Interviewer: The target is a flavin reductase like domain-containing protein from a Streptosporangiales bacterium.

Target sequence: MPDPLDDKQVRTGFNRLAVAVAIVSTFDGDEPHGSTGMAWAEHVDPPLVLTTLRRAGASRRLVEATGMFGVSVLDEGQDEYVRRFAAKSHRPGDRFDGVPYAPGPRLGLPLLDGCVATFECEVKDIHPFGGHDIVVGEAVSATASGDQRALVHYDGHLWALRRDAQ

Starting minibinder: MPEITEQQAQANKQMAAFALAAIKILKANKSKGPTSKKEIKIAKKFLKYLDEYLEEMDKLFGFDN

This is the structural model for those sequences.
């Protein structure tokens, strides 16, 4: 049998993942910290949320130090946050200047207002690979909107997720 | 904003399961459990391609600009 992980098929397969774009948040001392990322949920009990963080980045260090992270799944109208929360930060909390957010109900994590969904997670594992870490969290709070359209990455672009007509 | 439907975007649910499986395989290898060379190769290859995908996403998001 050929190698089941053929290079072309795997690379094409990753570009066919529709992945919700989110802001991954934690604390930097008393200040909010947030970074653009992606998150995936595994529907198990207890529920798990995975995110990936740049290994050399401030977010990875802060999430490891706090042991917790928030996920704010972006709405189609929040695409400007993608660049904002990836841009170089000049002081703790500056990415949140003028950004509406509130503390989450269980861990107090900064969660953006107006999002499709939010999670608060306790870190259960951090696994390094290449230039990134997979962070595995147990979700301890969650919200979800029924009527909003998520901002997703698909095939190299950002899209609004449209509900099927049925 | 261009749109995709939920049906067009179906693959998302499996990513977490694949990542967790790869982590489990690599942890079993480190803990002296017998893990086949084929499983280890597959787990490492998955994570290598995930890392490459994330490098492209970092550029798209504007990190390191």
């Amino acid at each position: 049998m050929p190698d089941p992980l053929d290079d072309k098929q795997v690379r094409t397969g990753f570009n066919r993942l529709a992945v919700a774009v989110a802001i991954v948040s934690t604390f930097d001392g008393d200040e909010p910290h947030g970074s653009t990322g992606m998150a995936w949920a595994e529907h198990v009990d207890p529920p798990l949320v995975l995110t990936t963080l740049r290994r050399a980045g401030a977010s990875r260090r802060l999430v490891e130090a706090t042991g917790m992270f928030g996920v704010s799944v972006l709405d189609e109208g929040q695409d400007e946050y993608v660049r904002r929360f990836a841009a170089k930060s000049h002081r703790p909390g500056d990415r949140f200047d003028g950004v509406p957010y509130a503390p989450g109900p269980r861990l107090g994590l900064p969660l953006l207002d107006g999002c499709v969904a939010t999670f608060e997670c306790e870190v259960k594992d951090i696994h390094p690979f290449g230039g990134h870490d997979i962070v595995v969290g147990e979700a301890v709070s969650a919200t979800a909107s029924g009527d909003q359209r998520a901002l997703v990455h698909y095939d190299g672009h950002l899209w609004a997720l449209r509900r099927d007509a049925q | 904003m261009p749109e995709i439907t939920e049906q067009q975007a179906q693959a998302n649910k499996q990513m977490a399961a694949f990542a967790l499986a790869a982590i489990k395989i690599l942890k079993a290898n480190k803990s002296k459990g017998p893990t086949s060379k084929k499983e280890i190769k597959i787990a490492k290859k998955f994570l290598k391609y995930l890392d490459e995908y994330l490098e492209e996403m970092d550029k798209l998001f504007g990190f390191d600009n």

Designer: All structures and binding outcomes here are computed, not measured.

Interviewer: The first mutant changes the binder's I to R at position 23, L to T at 50 and D to W at 58. Is it predicted to bind tighter or looser?

Designer: Far looser, with no reliable pose. Originally, binder I23 rests on target H127 and I134, L50 on target F14 and F129, and D58 forms a salt bridge with target R54. Polar groups at greasy sites and a lost charge pair could all hurt. The start remains the working design.

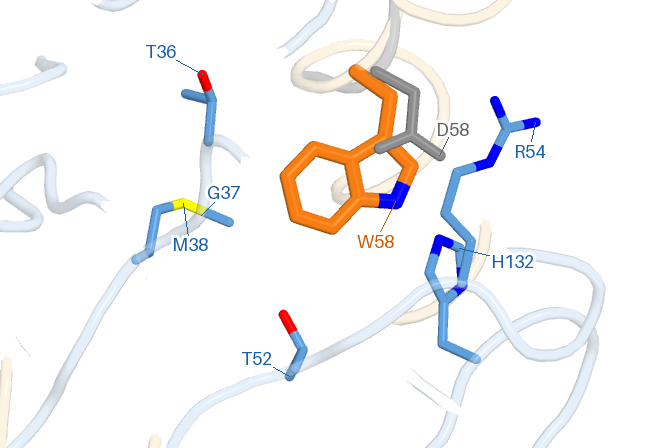
Binder D to W at position 58 near target R54 and H132, with the old side chain gray, the new orange and target residues blue. Here and below, any dashes link polar atoms that lie close in one sampled model; the discussion ignores those that don't recur across predictions.

Interviewer: Would E to D at position 3, K to R at 45, F to L at 46 and L to A at 60 make predicted binding weaker or stronger?

Designer: Weaker, most likely. Binder position 3 loses its salt bridge to target R162, and 45 loses the one to target D7. Binder L46 only grazes target F14, where the aromatic ring packed, while position 60 makes little contact either way. Those losses may add up.

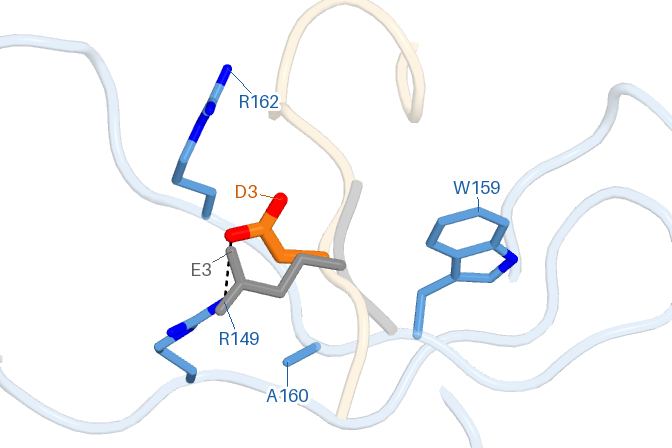
Binder E to D at position 3, with target R149 and R162.

Interviewer: Tell me if A to M at position 19 compromises modelled binding.

Designer: It doesn't; the prediction is stronger. Alanine in the binder's first helix scarcely reaches target L50 and I134, whereas methionine packs against both and against target W40. Its long, flexible side chain probably fills spare hydrophobic space. This becomes the working design.

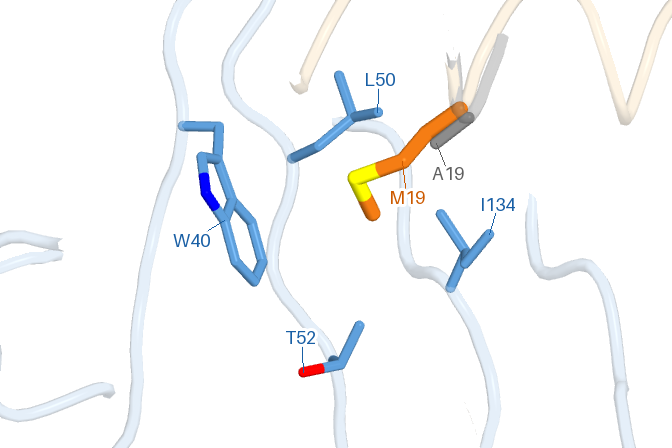
Binder A to M at position 19, with target W40, L50 and I134.

Interviewer: Take E to N at position 6, M to K at 15, L to I at 50 and E to D at 52. Is that a stronger predicted binder?

Designer: No, it's predicted to be much weaker. Binder position 6 lets go of target L161 through D164. Binder K15 loses target F14 and puts a charge beside target L17 and W40, which is plausibly costly. Binder I50 and D52 keep their partners, though that doesn't prove them harmless.

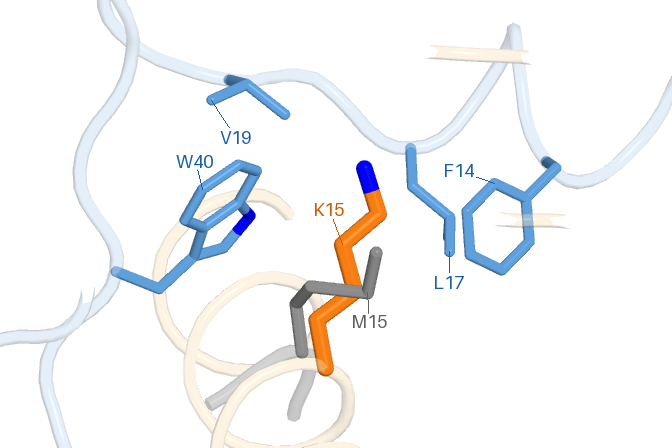
Binder M to K at position 15, with target F14, L17 and W40.

Interviewer: Choose a label for P to L at position 2, Q to K at 8 and E to K at 52: beneficial, detrimental or neutral.

Designer: Neutral, in the prediction. Binder L2 keeps proline's contacts with target W159 and A160, and position 8 stays peripheral. Binder K52 gives up the salt bridge to target R11, so that pair seems dispensable, unless new packing by binder F61 compensates. The working design is unchanged.

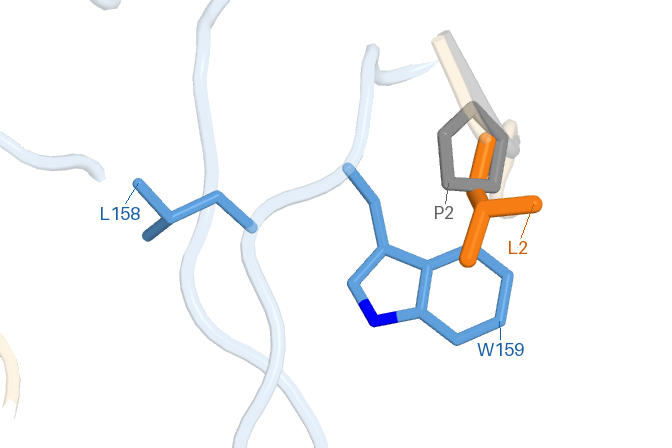
Binder P to L at position 2, with target L158 and W159.

Interviewer: With E to A at position 6, L to K at 50 and L to H at 60, is modelled binding tighter or looser?

Designer: Much looser. Binder K50 trades packing on target F14 and F129 for a hydrogen bond to the target's H132 backbone, probably a poor exchange at an aromatic patch. Binder A6 also loses its packing, while H60 gains some on target H153 and G156.

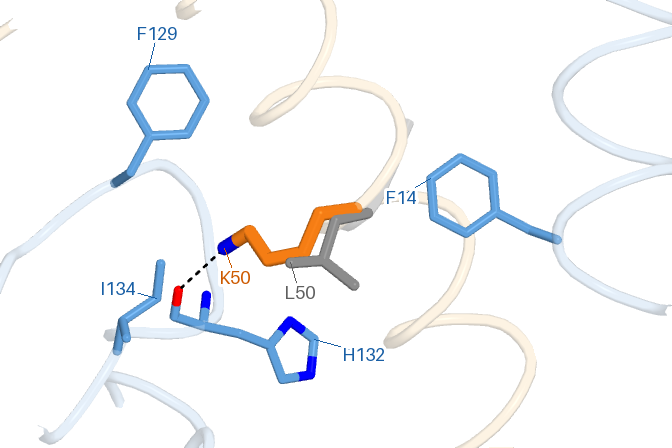
Binder L to K at position 50, with target F14, F129 and H132.

Interviewer: Would E to W at position 3, L to W at 54, E to S at 55 and L to W at 60 be expected to bind weaker or stronger?

Designer: Weaker, most likely. Binder W54 reaches target W40 but leaves F129, and W60 spreads over target H153 and G156 through L158. Meanwhile binder W3 loses the salt bridge to target R149, S55 hardly meets target H132, and Y53 comes away from target M38 and H153. The bulky rings may displace useful neighbors.

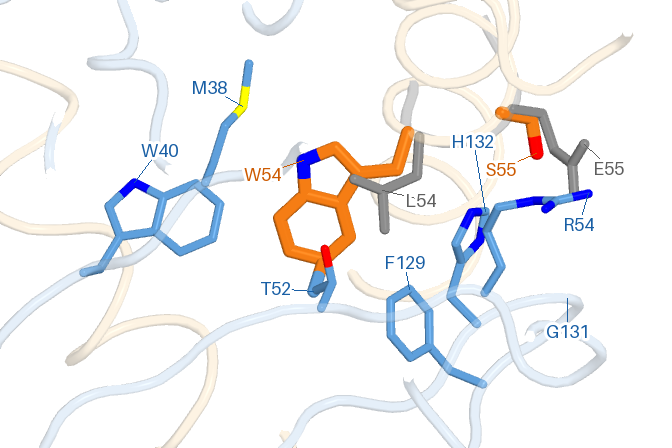
Binder L to W at position 54 and E to S at 55, with target W40, T52, F129 and H132.

Interviewer: Tell me if A to K at position 9, L to V at 54 and D to E at 58 compromise predicted binding.

Designer: They don't; they're predicted to strengthen it. Binder V54 keeps target T52 and H132, swapping F129 for M38. The longer E58 preserves the salt bridge to target R54 and hydrogen bond to H132, and now packs against that histidine too. Binder K9 finds no lasting partner. The second helix may sit more snugly, though no mutation is isolated. All three enter the working design.

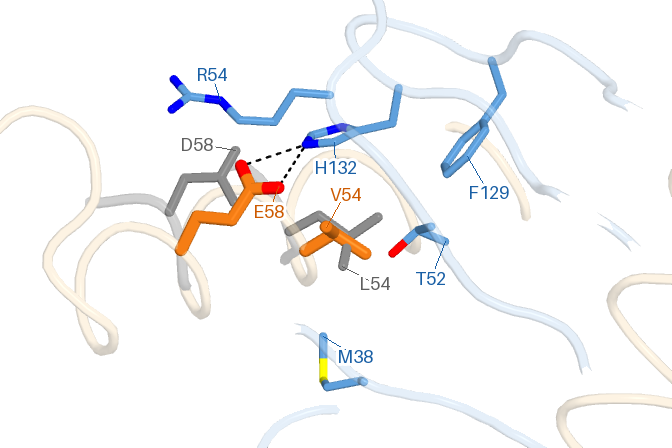
Binder L to V at position 54 and D to E at 58, with target M38, T52, R54 and H132.

Interviewer: Is a mutant with K to Q at position 13, A to R at 17, D to E at 51 and L to E at 60 a stronger predicted binder?

Designer: Yes, it's modelled as stronger. Binder positions 13 and 17 previously just brushed target E42; now Q13 hydrogen-bonds to it and R17 forms a salt bridge. Binder E51 keeps aspartate's contacts with target F129 through H132, and E60 keeps a backbone hydrogen bond to target R83. Satisfying the acidic E42 is a plausible, unisolated cause. All four join the working design.

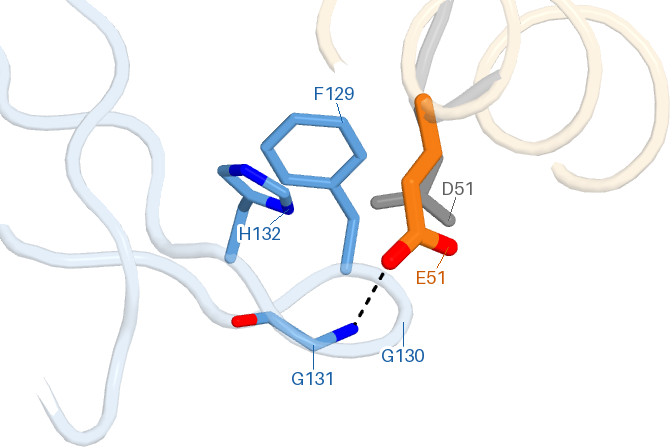
Binder D to E at position 51, with target F129, G130, G131 and H132.

Interviewer: Which label fits R to H at position 17, L to A at 20, I to T at 23 and F to W at 61?

Designer: Strongly detrimental, by prediction. Binder L20 nestles among target E42, L48, L50 and V136, and alanine probably leaves a hollow there. Binder H17 reduces the salt bridge with target E42 to a hydrogen bond, and Q13 loses that partner. Binder T23 and W61 retain their contacts.

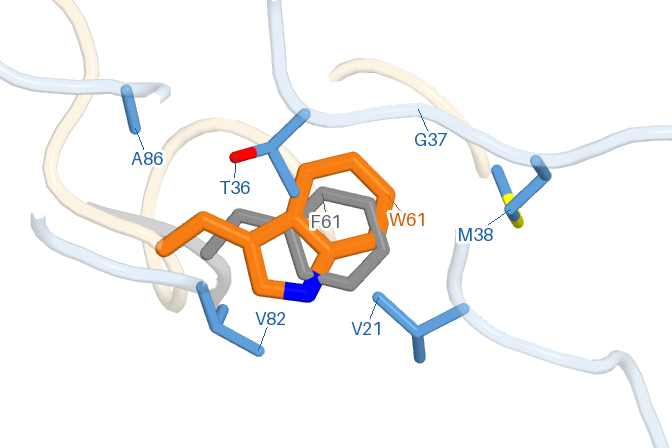
Binder F to W at position 61, with target V21, T36, G37, M38 and V82.

Interviewer: Do N to H at position 12, L to K at 20 and F to M at 61 give tighter or looser modelled binding?

Designer: Looser by a wide margin. Binder H12 loses asparagine's hydrogen bonds to the backbone of target A39 and A41. Binder K20 gains a salt bridge to target E42 but abandons L50 and V136, and M61 drops target G37 and M38. The new charge pair apparently cannot repay those losses.

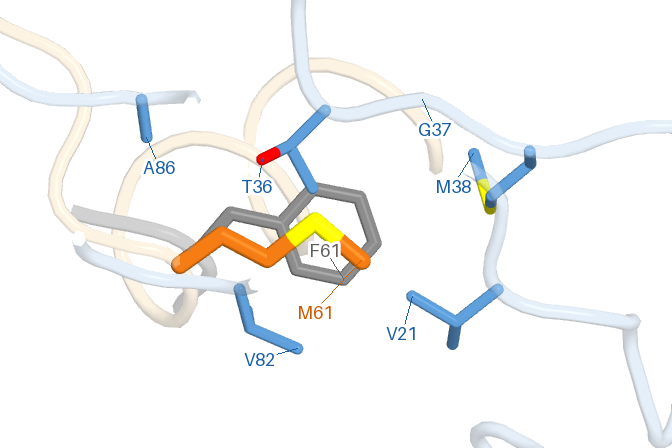
Binder F to M at position 61, with target V21, T36, G37, M38 and V82.

Interviewer: Would M to W at position 15, L to S at 47 and E to M at 51 be predicted weaker or stronger?

Designer: Much weaker, most likely. Binder M51 cannot make glutamate's hydrogen bonds to target G131 and H132, and S47 offers target F129 less greasy surface. Binder W15 adds target L17 and V19, but F61 slips off target V21, T36 and G37, suggesting a disturbed fit.

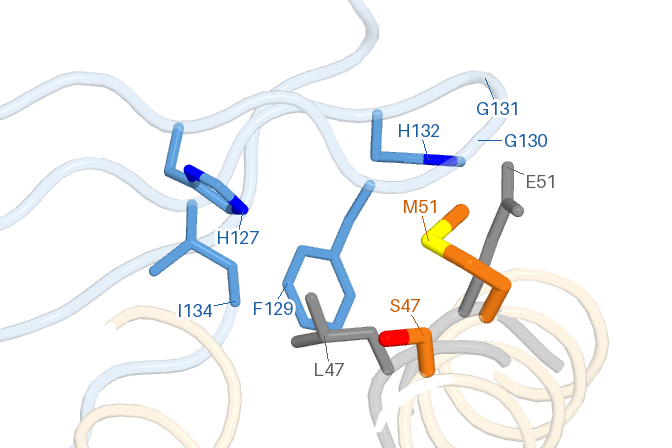
Binder E to M at position 51 and L to S at 47, with target F129, G131 and H132.

Interviewer: Tell me if M to Q at position 19, L to W at 20, K to L at 45 and V to N at 54 compromise predicted binding.

Designer: Yes, severely, and no dependable pose emerges. Binder Q19 and N54 put polar groups where hydrophobic ones packed, W20 may overcrowd the site at target L48 and V136, and L45 cannot keep lysine's salt bridges to target D3 and D7. Any could contribute.

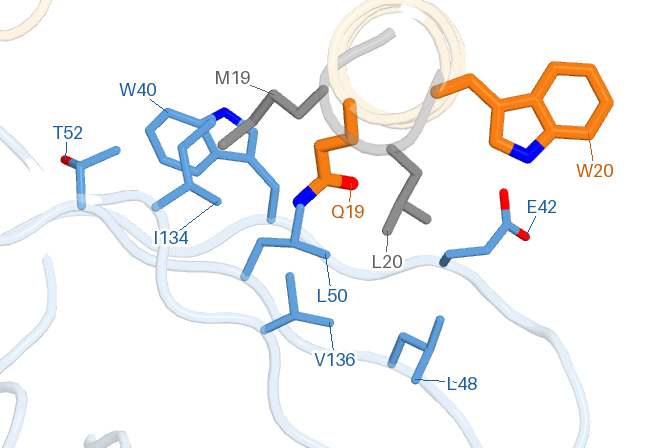
Binder L to W at position 20 and M to Q at 19, overlaid on the earlier design's pose, with target W40, L48, L50, I134 and V136.

Interviewer: Do L to F at position 20, E to L at 55 and M to W at 57 make a stronger predicted binder?

Designer: No, a far weaker one is predicted. Binder F20 keeps leucine's partners, L55 packs against target H132, and W57 extends to target V21, T36 and G37. However, binder F61 loses target V21, and Q13 loses target E42. Crowding is possible, but the contacts don't explain so large a drop.

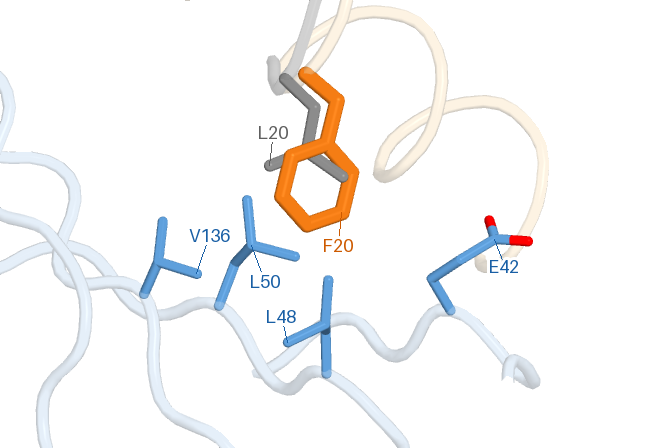
Binder L to F at position 20, with target E42, L48, L50 and V136.

Interviewer: Choose a label for R to M at position 17, L to S at 26, L to R at 50 and E to M at 58.

Designer: Heavily detrimental in the model, which settles on no pose. The methionines remove the charges that paired with target E42 and R54, and binder R50 brings a charge to the site at target F14 and F129. Binder L26 only skimmed target H127, so it seems a lesser suspect.

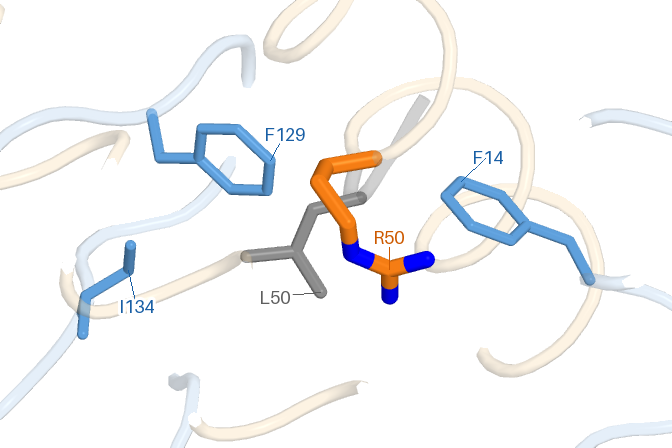
Binder L to R at position 50, with target F14, F129 and I134.

Interviewer: Is F to I at position 63 a tighter or looser binder in the prediction?

Designer: Neither; predicted affinity roughly matches the working design, which stays. In the binder's tail, isoleucine keeps target A86 but loses T36 and R54, and binder D64 loses its salt bridge to target R54. These contacts seem to matter little.

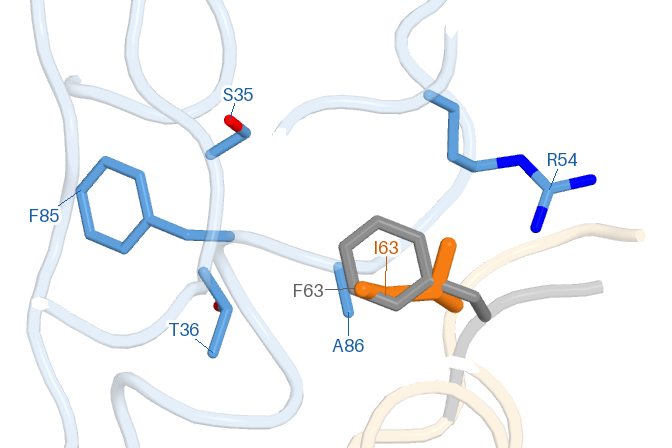
Binder F to I at position 63, with target T36, R54 and A86.

Interviewer: Would D to Q at position 64 be expected to bind weaker or stronger?

Designer: Probably neither; roughly equal, so it isn't carried forward. The salt bridge to target R54 gives way to a backbone hydrogen bond. Binder E58 already pairs with that arginine, perhaps making another acid redundant.

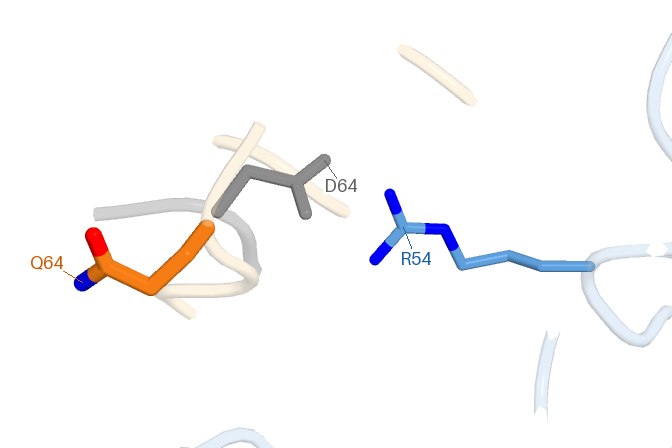
Binder D to Q at position 64, with target R54.

Interviewer: Which design comes out best overall?

Designer: The working design, with K9, Q13, R17, M19, E51, V54, E58 and E60. It is predicted to bind far better than the start, with a confidently modelled interface.

Final sequence: MPEITEQQKQANQQMARFMLAAIKILKANKSKGPTSKKEIKIAKKFLKYLEEYVEEMEKEFGFDN

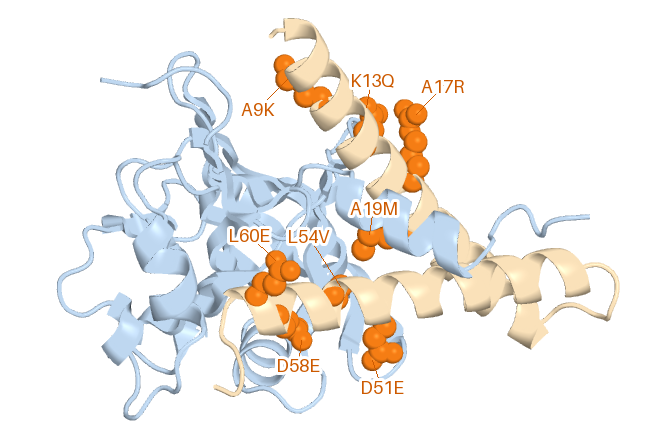
The whole final complex, with the target pale blue, the binder pale orange and side chains that differ from the start as orange spheres.

Interviewer: What does this target want from a binder?

Designer: The predictions favor well-fitted hydrophobic side chains on both helices, edged by polar partners. On the first, binder M19 covers target W40, L50 and I134, the only gain traced to one mutation. Binder M15, L20 and I23 extend that surface, N12 bonds to the target backbone, and Q13 and R17 engage target E42.

On the second, they favor binder F46 and L50 against target F14, compact V54, and F61 near target V21 and V82. Binder K45 meets target D3 and D7, while E51 and E58 bond to target H132, with E58 also pairing with R54. The tail tolerates the changes tried, and the binder's first few residues drop out of the final interface.

The predictions argue against replacing binder L20 or L50, putting charges on hydrophobic patches, and adding bulk merely to gain contact. Those warnings come from combined mutations, so each position's share remains uncertain.